# Shaping a minibinder against peptide deformylase

The target, peptide deformylase from the Parcubacteria group: MSLKIKIYPDPVLKQKAEKVEKIDQEVLDLIKNMKETMTEEKEGKVKGVGLAGNQVGVLKRIIIVSTKDGPKGFINPQVLRLGKKKEIGKEGCLSVPGLWLEIKRPAWVEVKAINEESREVEFKAEGFLARVLQHEIDHLNGVLFFERLGLFERLRVKRKLNKLIQGLKSNNFQ

The starting binder, a minibinder of 66 residues: MTRKERLKRIYRRIKEQFDEVYAMAIEQSKRSGSGEPSDEDMLEYMANKYGISAEELLEIIEVGME

Structure prediction before any mutation:
């Protein structure tokens, strides 16, 4: 069942998700629904490569990440270590449609989480996967990707977002 | 000199002073007990520092970063 994606500036996107205490059928069903939501093909829209609970209005620490083996769910993901070397990469977000930014992030990340089989996993990710993991874990902490920019860049982005939002309203009324 | 070229020159001066002005704004916020300034607070502080409006500063930033 596809879930509704919350769109900036919805306040739920700024809230911190709560730790999942018990992995029951409700959590497993949510993961399934989030995978469908992330990968659902919609007219004129780009498929997602990551999704966090906050983005579907569920404040649980759950993320979905697209991998070569298909979408994978992670519960209570935690960053253990970050690379010192940073890389610039292009990012977009299903909750901020129409905005693509160059974001500097650590080139690798070490993550601890619980997988869909309810087992603890600890792994190092690099490249695109590392970027997606950091982006989705940020969502769980109420951090949107443009908040990783410096002050001038953030001010510029917010002005651009306001124009996009006003453009949508103008199309509806004129 | 075009208006755009003038704004880019102003932007370079602001950027050269950025770290110092930012640190001053943070220190002033600490003295007043206001906590961390928002992006909007910083915009207003910097605009006032340079004797221009927030809208003018935003335009300078927009042009200078292109």
């Amino acid at each position: 069942m596809s879930l509704k994606i919350k769109i900036y500036p919805d306040p739920v996107l700024k809230q911190k998700a709560e730790k999942v205490e018990k992995i029951d059928q409700e959590v497993l069903d949510l993961i399934k629904n989030m995978k469908e939501t992330m990968t659902e093909e919609k007219e004129g829209k780009v498929k997602g490569v990551g999704l966090a609970g906050n983005q579907v209005g569920v404040l649980k620490r759950i993320i979905i990440v697209s991998t070569k083996d298909g979408p994978k769910g992670f519960i209570n993901p935690q960053v253990l270590r970050l690379g010192k070397k940073k890389e610039i990469g292009k990012e977009g977000c299903l909750s901020v449609p129409g905005l693509w930014l160059e974001i500097k992030r650590p080139a690798w990340v070490e993550v601890k989480a619980i997988n869909e089989e309810s087992r603890e996993v600890e792994f190092k990710a690099e490249g695109f996967l590392a970027r997606v993991l950091q982006h989705e874990i940020d969502h769980l902490n109420g951090v949107l990707f443009f908040e990783r920019l410096g002050l001038f860049e953030r001010l510029r982005v917010k002005r651009k977002l306001n124009k996009l939002i006003q453009g949508l309203k103008s199309n509806n009324f004129q | 000199m075009t208006r755009k070229e003038r704004l880019k020159r102003i932007y370079r001066r602001i950027k050269e002073q950025f770290d110092e002005v930012y640190a001053m704004a943070i220190e002033q916020s600490k003295r007043s007990g206001s906590g961390e300034p928002s992006d909007e607070d910083m915009l207003e502080y910097m605009a006032n520092k340079y004797g221009i409006s927030a809208e003018e500063l935003l335009e300078i930033i927009e042009v200078g970063m292109e």

The site is a helical stretch of the target where hydrophobic L151, F152 and L155 lie among E153 and the positively charged R154, R156, K158 and R159. The binder meets it with three helices. Its Y11, I14, F18, M46, I61 and M65 gather around target F152, while its D39 and E62 form salt bridges nearby.

All structures and binding effects described here come from prediction rather than measurement. Each round makes substitutions in the working design, meaning the best binder so far.

## Round 1

What verdict would you give D39V, L43I and I61F together?

Unfavourable; predicted binding falls sharply. In helix 2, D39 had paired with target R154 and K158, and L43 had touched target L155; in helix 3, I61 had met target F152. The variant cannot be placed reliably. Lost charge and altered packing may both contribute.

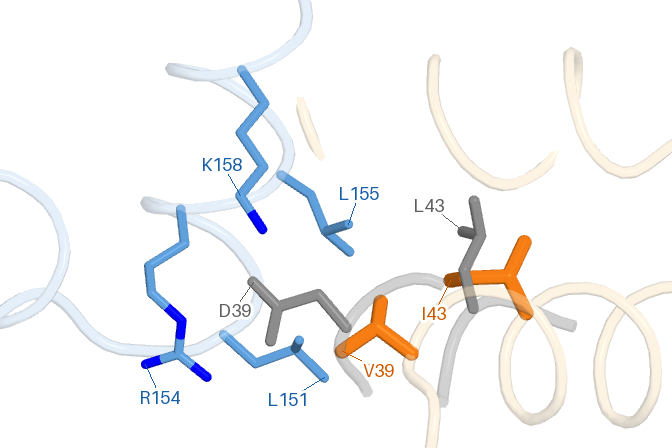
D39V and L43I overlaid on the earlier pose near target L151, R154, L155 and K158, with old side chains gray, new ones orange and target residues blue. Dashes in these pictures mark polar contacts in a single prediction; the text counts only contacts that most of the models share.

## Round 2

Does E59D make this a better or a worse binder?

A better binder, by prediction. In helix 3, E59 only grazes target R159, whereas D59 forms a salt bridge with it, so the shorter acid may position its charge better. Binder E62 also switches its salt bridge from target R156 to R159, and I14 leaves target F152. E59D joins the working design.

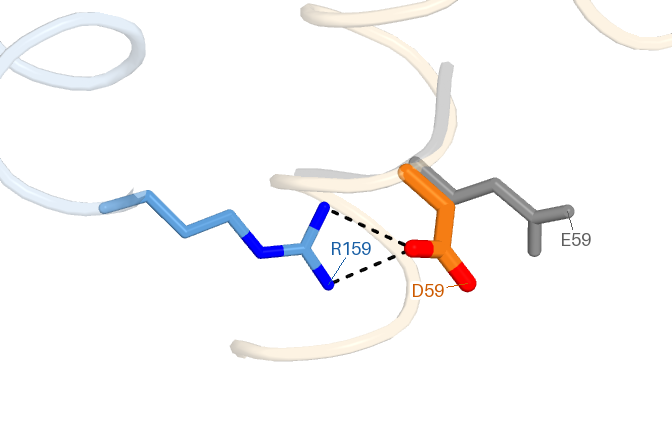
E59D beside target R159.

## Round 3

With E66R, would you call the binder stronger or weaker?

Neither; predicted binding is comparable. The terminal E66 hardly reaches target R156, and R66 puts a like charge near it. Binder E62 swings from target R159 back to R156. A mobile chain end may soften the repulsion. The working design keeps E66.

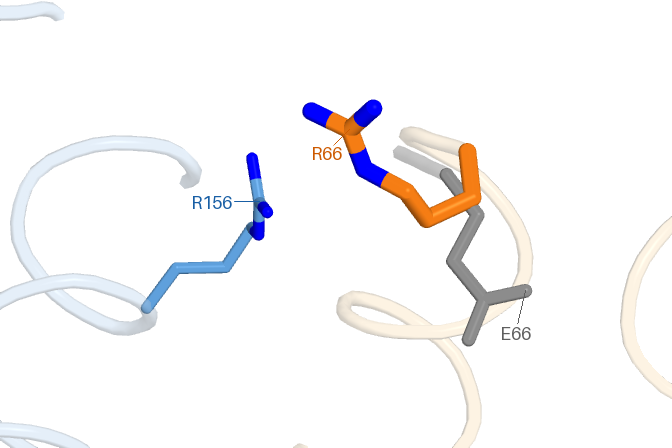
E66R beside target R156.

## Round 4

What do K15D, M65E and E66D together do to complex formation?

It is predicted to be strongly disfavoured. In helix 1, K15 rests against target F152, which D15 only brushes. In helix 3, E65 gains a salt bridge to target R156 but gives up methionine's packing on F152 and E153, and D66 has no lasting contact. Binder I61 and E62 gain contacts, yet the lost cover around F152 probably outweighs them.

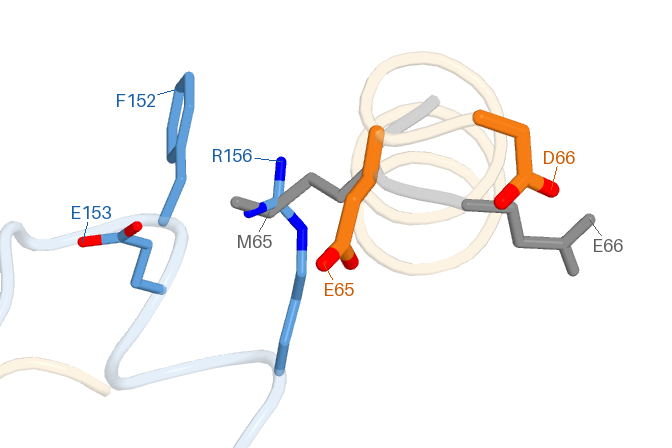
M65E and E66D with target F152, E153 and R156.

## Round 5

Is it true that Y11P, D39E and M46L would leave binding unaffected?

No, predicted binding drops steeply. Y11 and M46 had flanked target F152, and D39 had bridged to target R154 and K158; now no dependable pose emerges. Proline may disrupt helix 1, and the longer acid or branched leucine may fit poorly, but their effects cannot be separated.

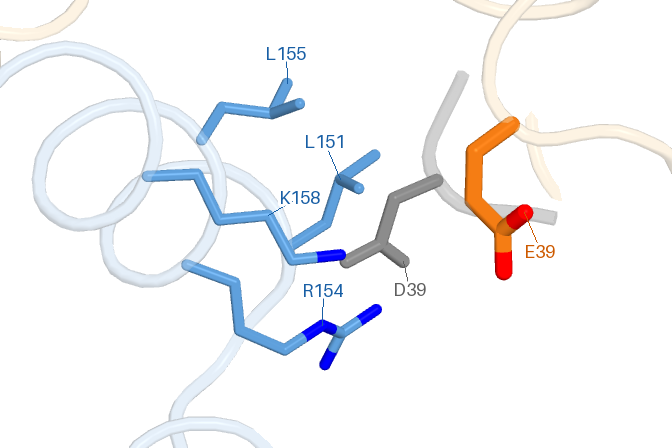
D39E overlaid on the earlier pose near target L151, R154, L155 and K158.

## Round 6

Is the variant with K15E, E62L and E66G an upgrade or a downgrade?

A large predicted downgrade. It replaces the lysine lying against target F152, the acid paired with target R159 and the terminal acid near target R156. Its position on the target is uncertain, and no single substitution can be blamed.

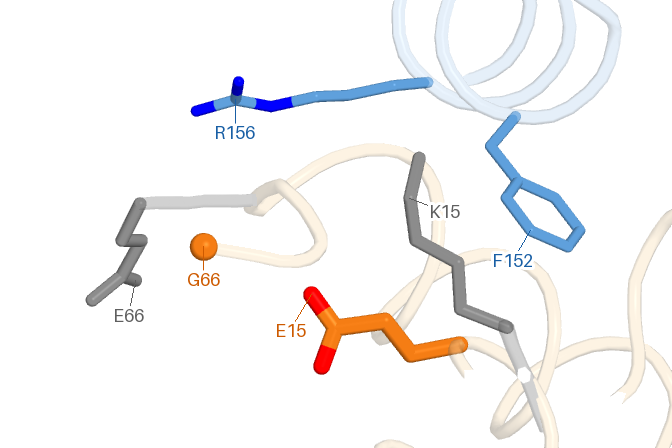
K15E and E66G overlaid on the earlier pose near target F152 and R156.

## Round 7

What is the verdict on I61Y?

Unfavourable; computed binding goes far down. Tyrosine still meets target F152, which gains binder L57 as a neighbour and loses K15, while D39 reaches target L155. These contacts do not explain so large a fall, though a bulky, polar-tipped ring may fit badly in isoleucine's space.

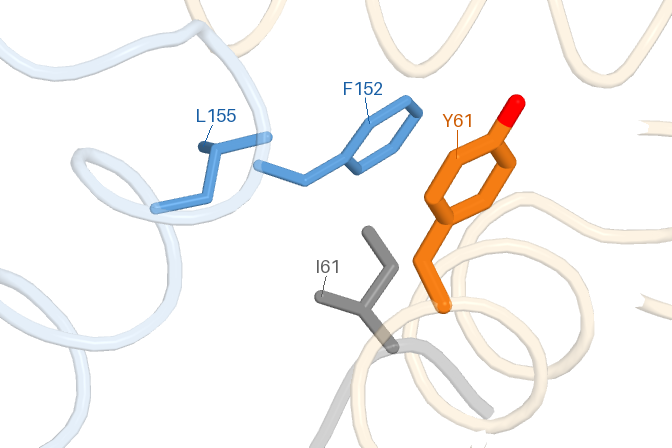
I61Y with target F152 and L155.

## Round 8

Would Y11M, D39R and E62D give a better or a worse binder?

A much worse binder, as modelled. Y11's ring against target F152 is gone, the acid facing target R159 is shortened, and arginine replaces the partner of target R154 and K158. No trustworthy pose results. Charge repulsion at position 39 is one plausible cause.

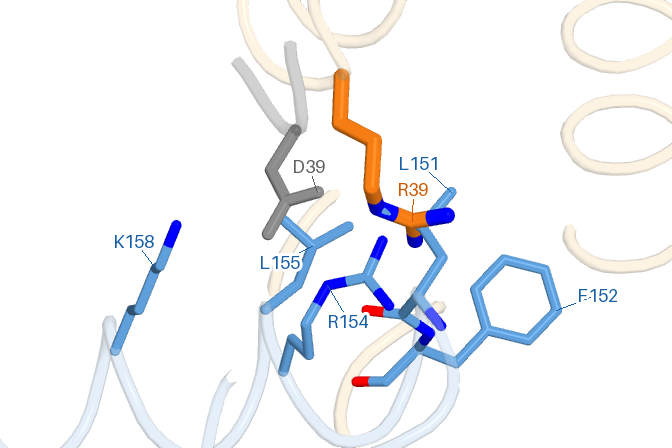
D39R overlaid on the earlier pose near target L151, F152, R154, L155 and K158.

## Round 9

If E62D is made alone, is the result stronger or weaker?

Neither; expected binding is much as before. D62 keeps the salt bridge to target R159 and also pairs with R156, without evident benefit. Either acid seems to serve, which points to the other substitutions in round 8. E62 stays.

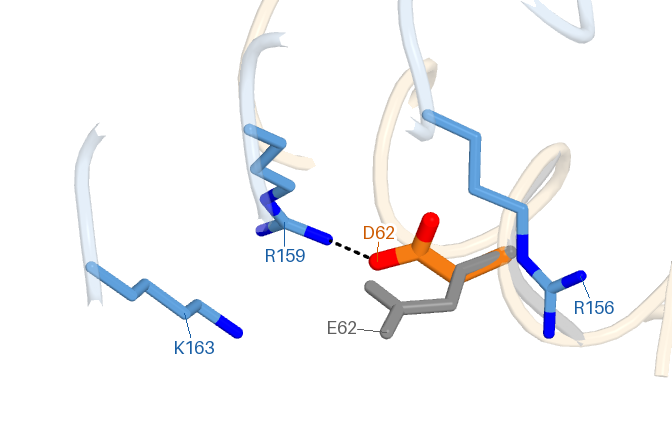
E62D with target R156, R159 and K163.

## Round 10

How does D39Y affect complex formation?

It is predicted to be heavily disfavoured. D39 nestles against target L151 and R154 and pairs with R154 and K158, whereas the tyrosine variant finds no convincing placement. A large neutral ring presumably cannot replace a compact acid beside these positive charges.

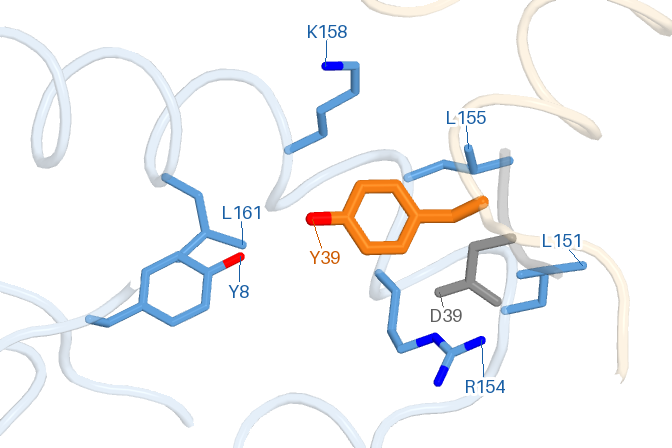
D39Y with the target's Y8, L151, R154, L155, K158 and L161.

## Round 11

Is it true that L43R leaves binding unaffected?

Yes, predicted binding is essentially unchanged. Arginine lies against target L155 as leucine does, probably using the hydrocarbon part of its side chain. The working design retains L43.

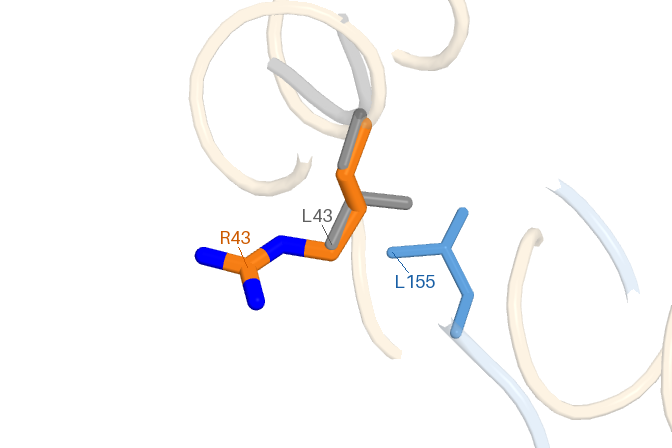
L43R beside target L155.

## Round 12

Is F18Y an upgrade or a downgrade?

Neither; the prediction is a sideways move. Either ring at this helix 1 position contacts target L151 and F152, so the added hydroxyl appears to find room without helping. F18 remains.

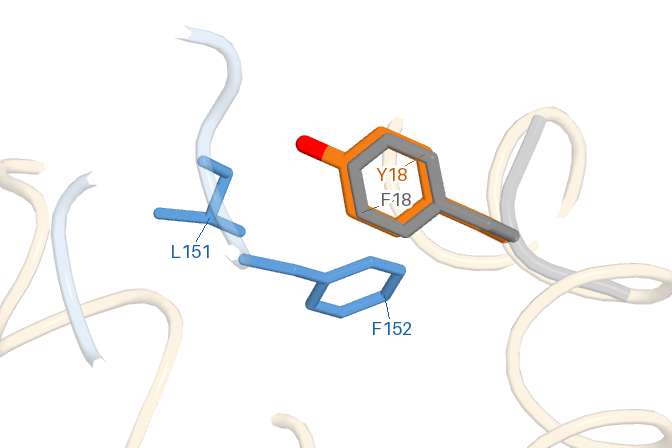
F18Y with target L151 and F152.

## Round 13

What verdict would you give K8R, D41E and M65L together?

Favourable; predicted binding goes up. Positions 8 in helix 1 and 41 in helix 2 make no persistent target contact before or after. L65 preserves methionine's packing on target F152, E153 and R156 and adds a backbone hydrogen bond to R156. That may help, but M65L is not tested alone. All three substitutions enter the working design.

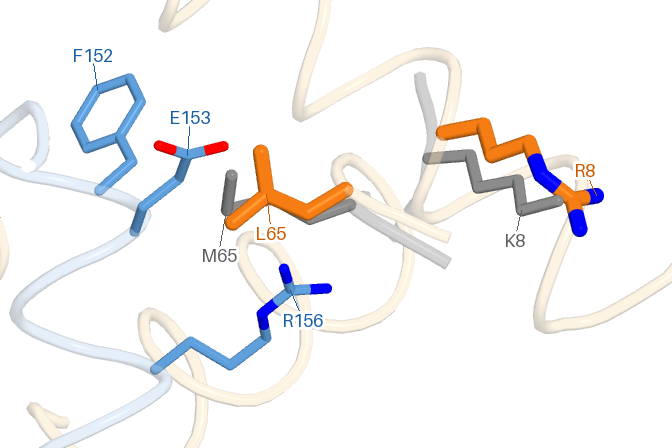
M65L and K8R, shown with target F152, E153 and R156.

## Round 14

Does I61E turn this into a better or a worse binder?

A far worse binder, by prediction. Isoleucine sits against target F152, and with glutamate the complex has no reliable arrangement. Burying a charge beside that nonpolar ring is probably costly.

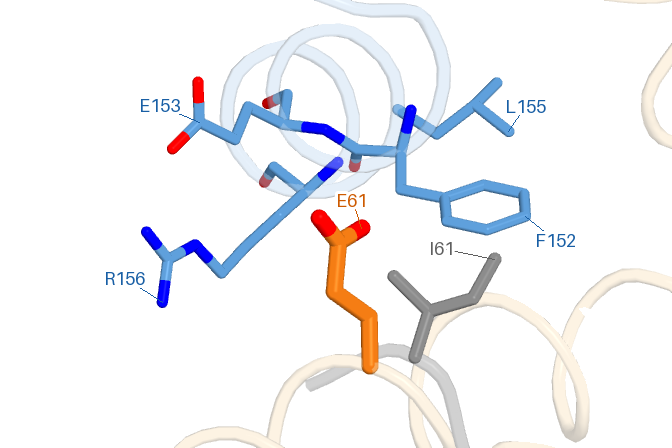
I61E overlaid on the earlier pose near target F152, E153, L155 and R156.

## Round 15

With Y11S, would you call the result stronger or weaker?

Much weaker, as computed. Tyrosine reaches from helix 1 to target F152, but serine makes no stable contact. Binder I14, Y22 and I61 pick up packing contacts while L58, E62 and L65 lose some. This rearrangement apparently cannot make up for the missing ring.

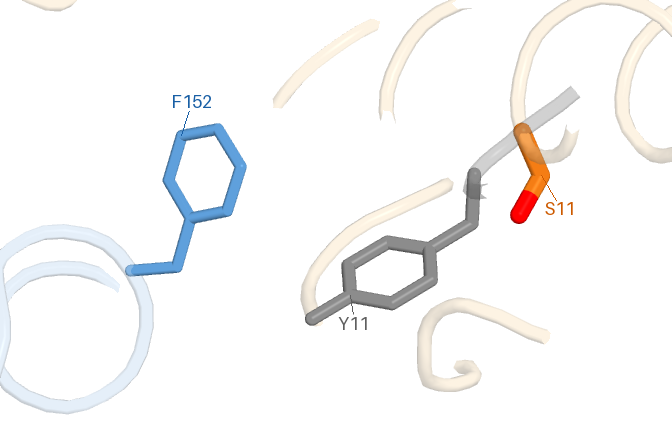
Y11S beside target F152.

## Round 16

What would you predict for complex formation with M42Q, E55W and L58P?

It is predicted to be strongly disfavoured. In the working design, M42 touches target L151, E55 makes a salt bridge and backbone hydrogen bond with target R159, and L58 rests on target L155 and R159. The variant's pose is unresolved. Added polarity, lost charge and a proline within helix 3 could each contribute.

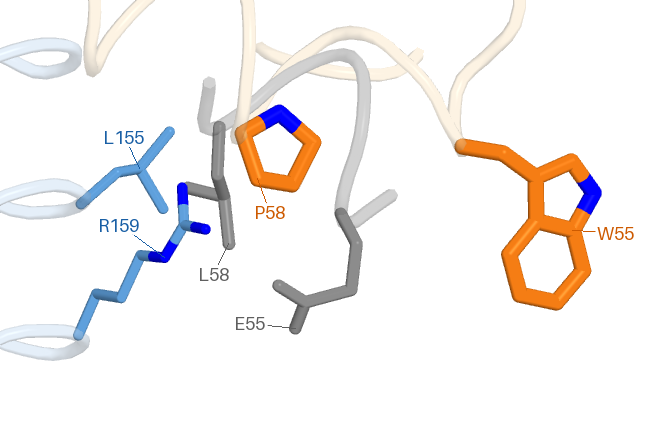
L58P and E55W with target L155 and R159.

## Round 17

Is it true that D39H would leave binding unaffected?

No, modelled binding drops sharply. Histidine is larger than aspartate and mostly uncharged, so it is unlikely to sustain the salt bridges to target R154 and K158. As with tyrosine here, the binder cannot be placed with confidence.

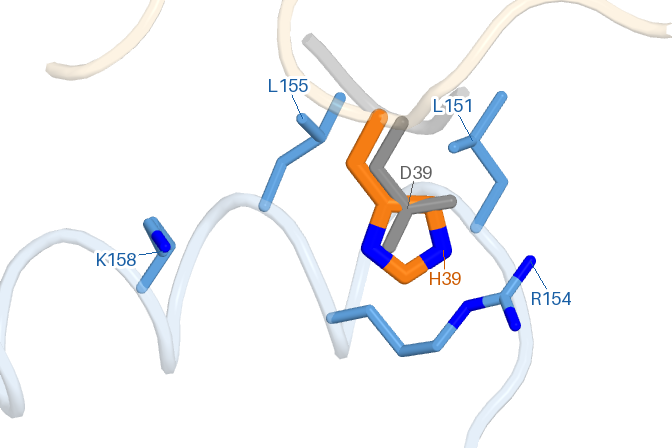
D39H with target L151, R154, L155 and K158.

## Round 18

Is the L58F variant an upgrade or a downgrade?

A predicted downgrade. Phenylalanine keeps leucine's contacts with target L155 and R159 and reaches R156, while binder I14 and D39 gain packing. However, binder E40 loses its salt bridge to target K158, as do D59 and E62 to target R159. The larger ring may push these charged partners apart.

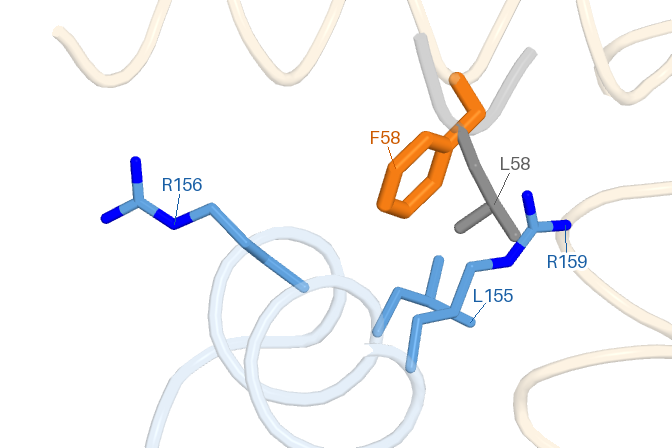
L58F with target L155, R156 and R159.

## Round 19

What is the verdict on E40Q?

Neutral; predicted binding is flat. In helix 2, E40 pairs with target K158, while Q40 holds no regular contact. The bridge seems dispensable, perhaps because binder D39 already engages that lysine. E40 is kept.

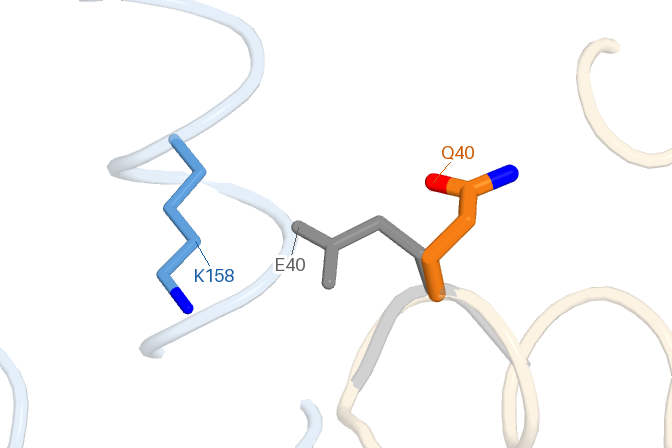
E40Q beside target K158.

## What does this target want from a binder?

The best design carries K8R, D41E, E59D and M65L. It has a confidently modelled interface and is predicted to bind far better than the start.

Its sequence: MTRKERLRRIYRRIKEQFDEVYAMAIEQSKRSGSGEPSDEEMLEYMANKYGISAEELLDIIEVGLE

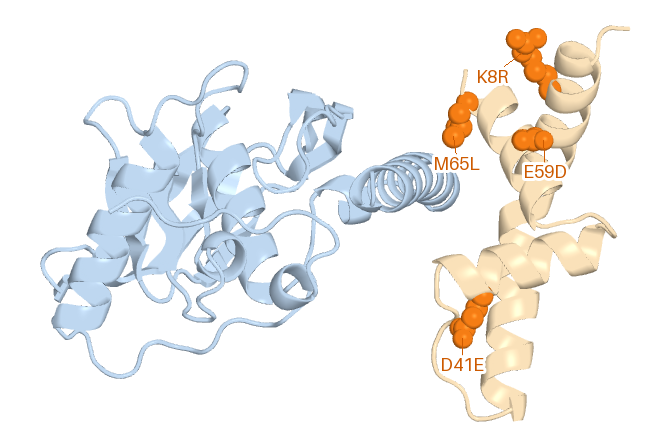
The whole final complex, with the target pale blue, the binder pale orange and side chains that differ from the start as orange spheres.

The predictions favour a close, largely nonpolar fit around target F152, built from binder Y11, K15, F18, M46, I61 and L65, with M42 against target L151 and L43 against target L155. Position 11 prefers its ring to serine, and position 61 prefers isoleucine to tyrosine or glutamate. Position 18 accepts phenylalanine or tyrosine, and position 43 leucine or arginine.

Around that centre, they favour well-placed acids. Binder D39 faces target R154 and K158, and every variant replacing it fares much worse. Binder E55, D59 and E62 surround target R159, with aspartate preferred at 59 and either acid accepted at 62. The charge at 40 appears optional.

The predictions argue against replacing D39, stripping packing from target F152, or putting rings at 58 and 61, even where contacts are gained. Prolines within the helices also look risky, though they appear only alongside other substitutions.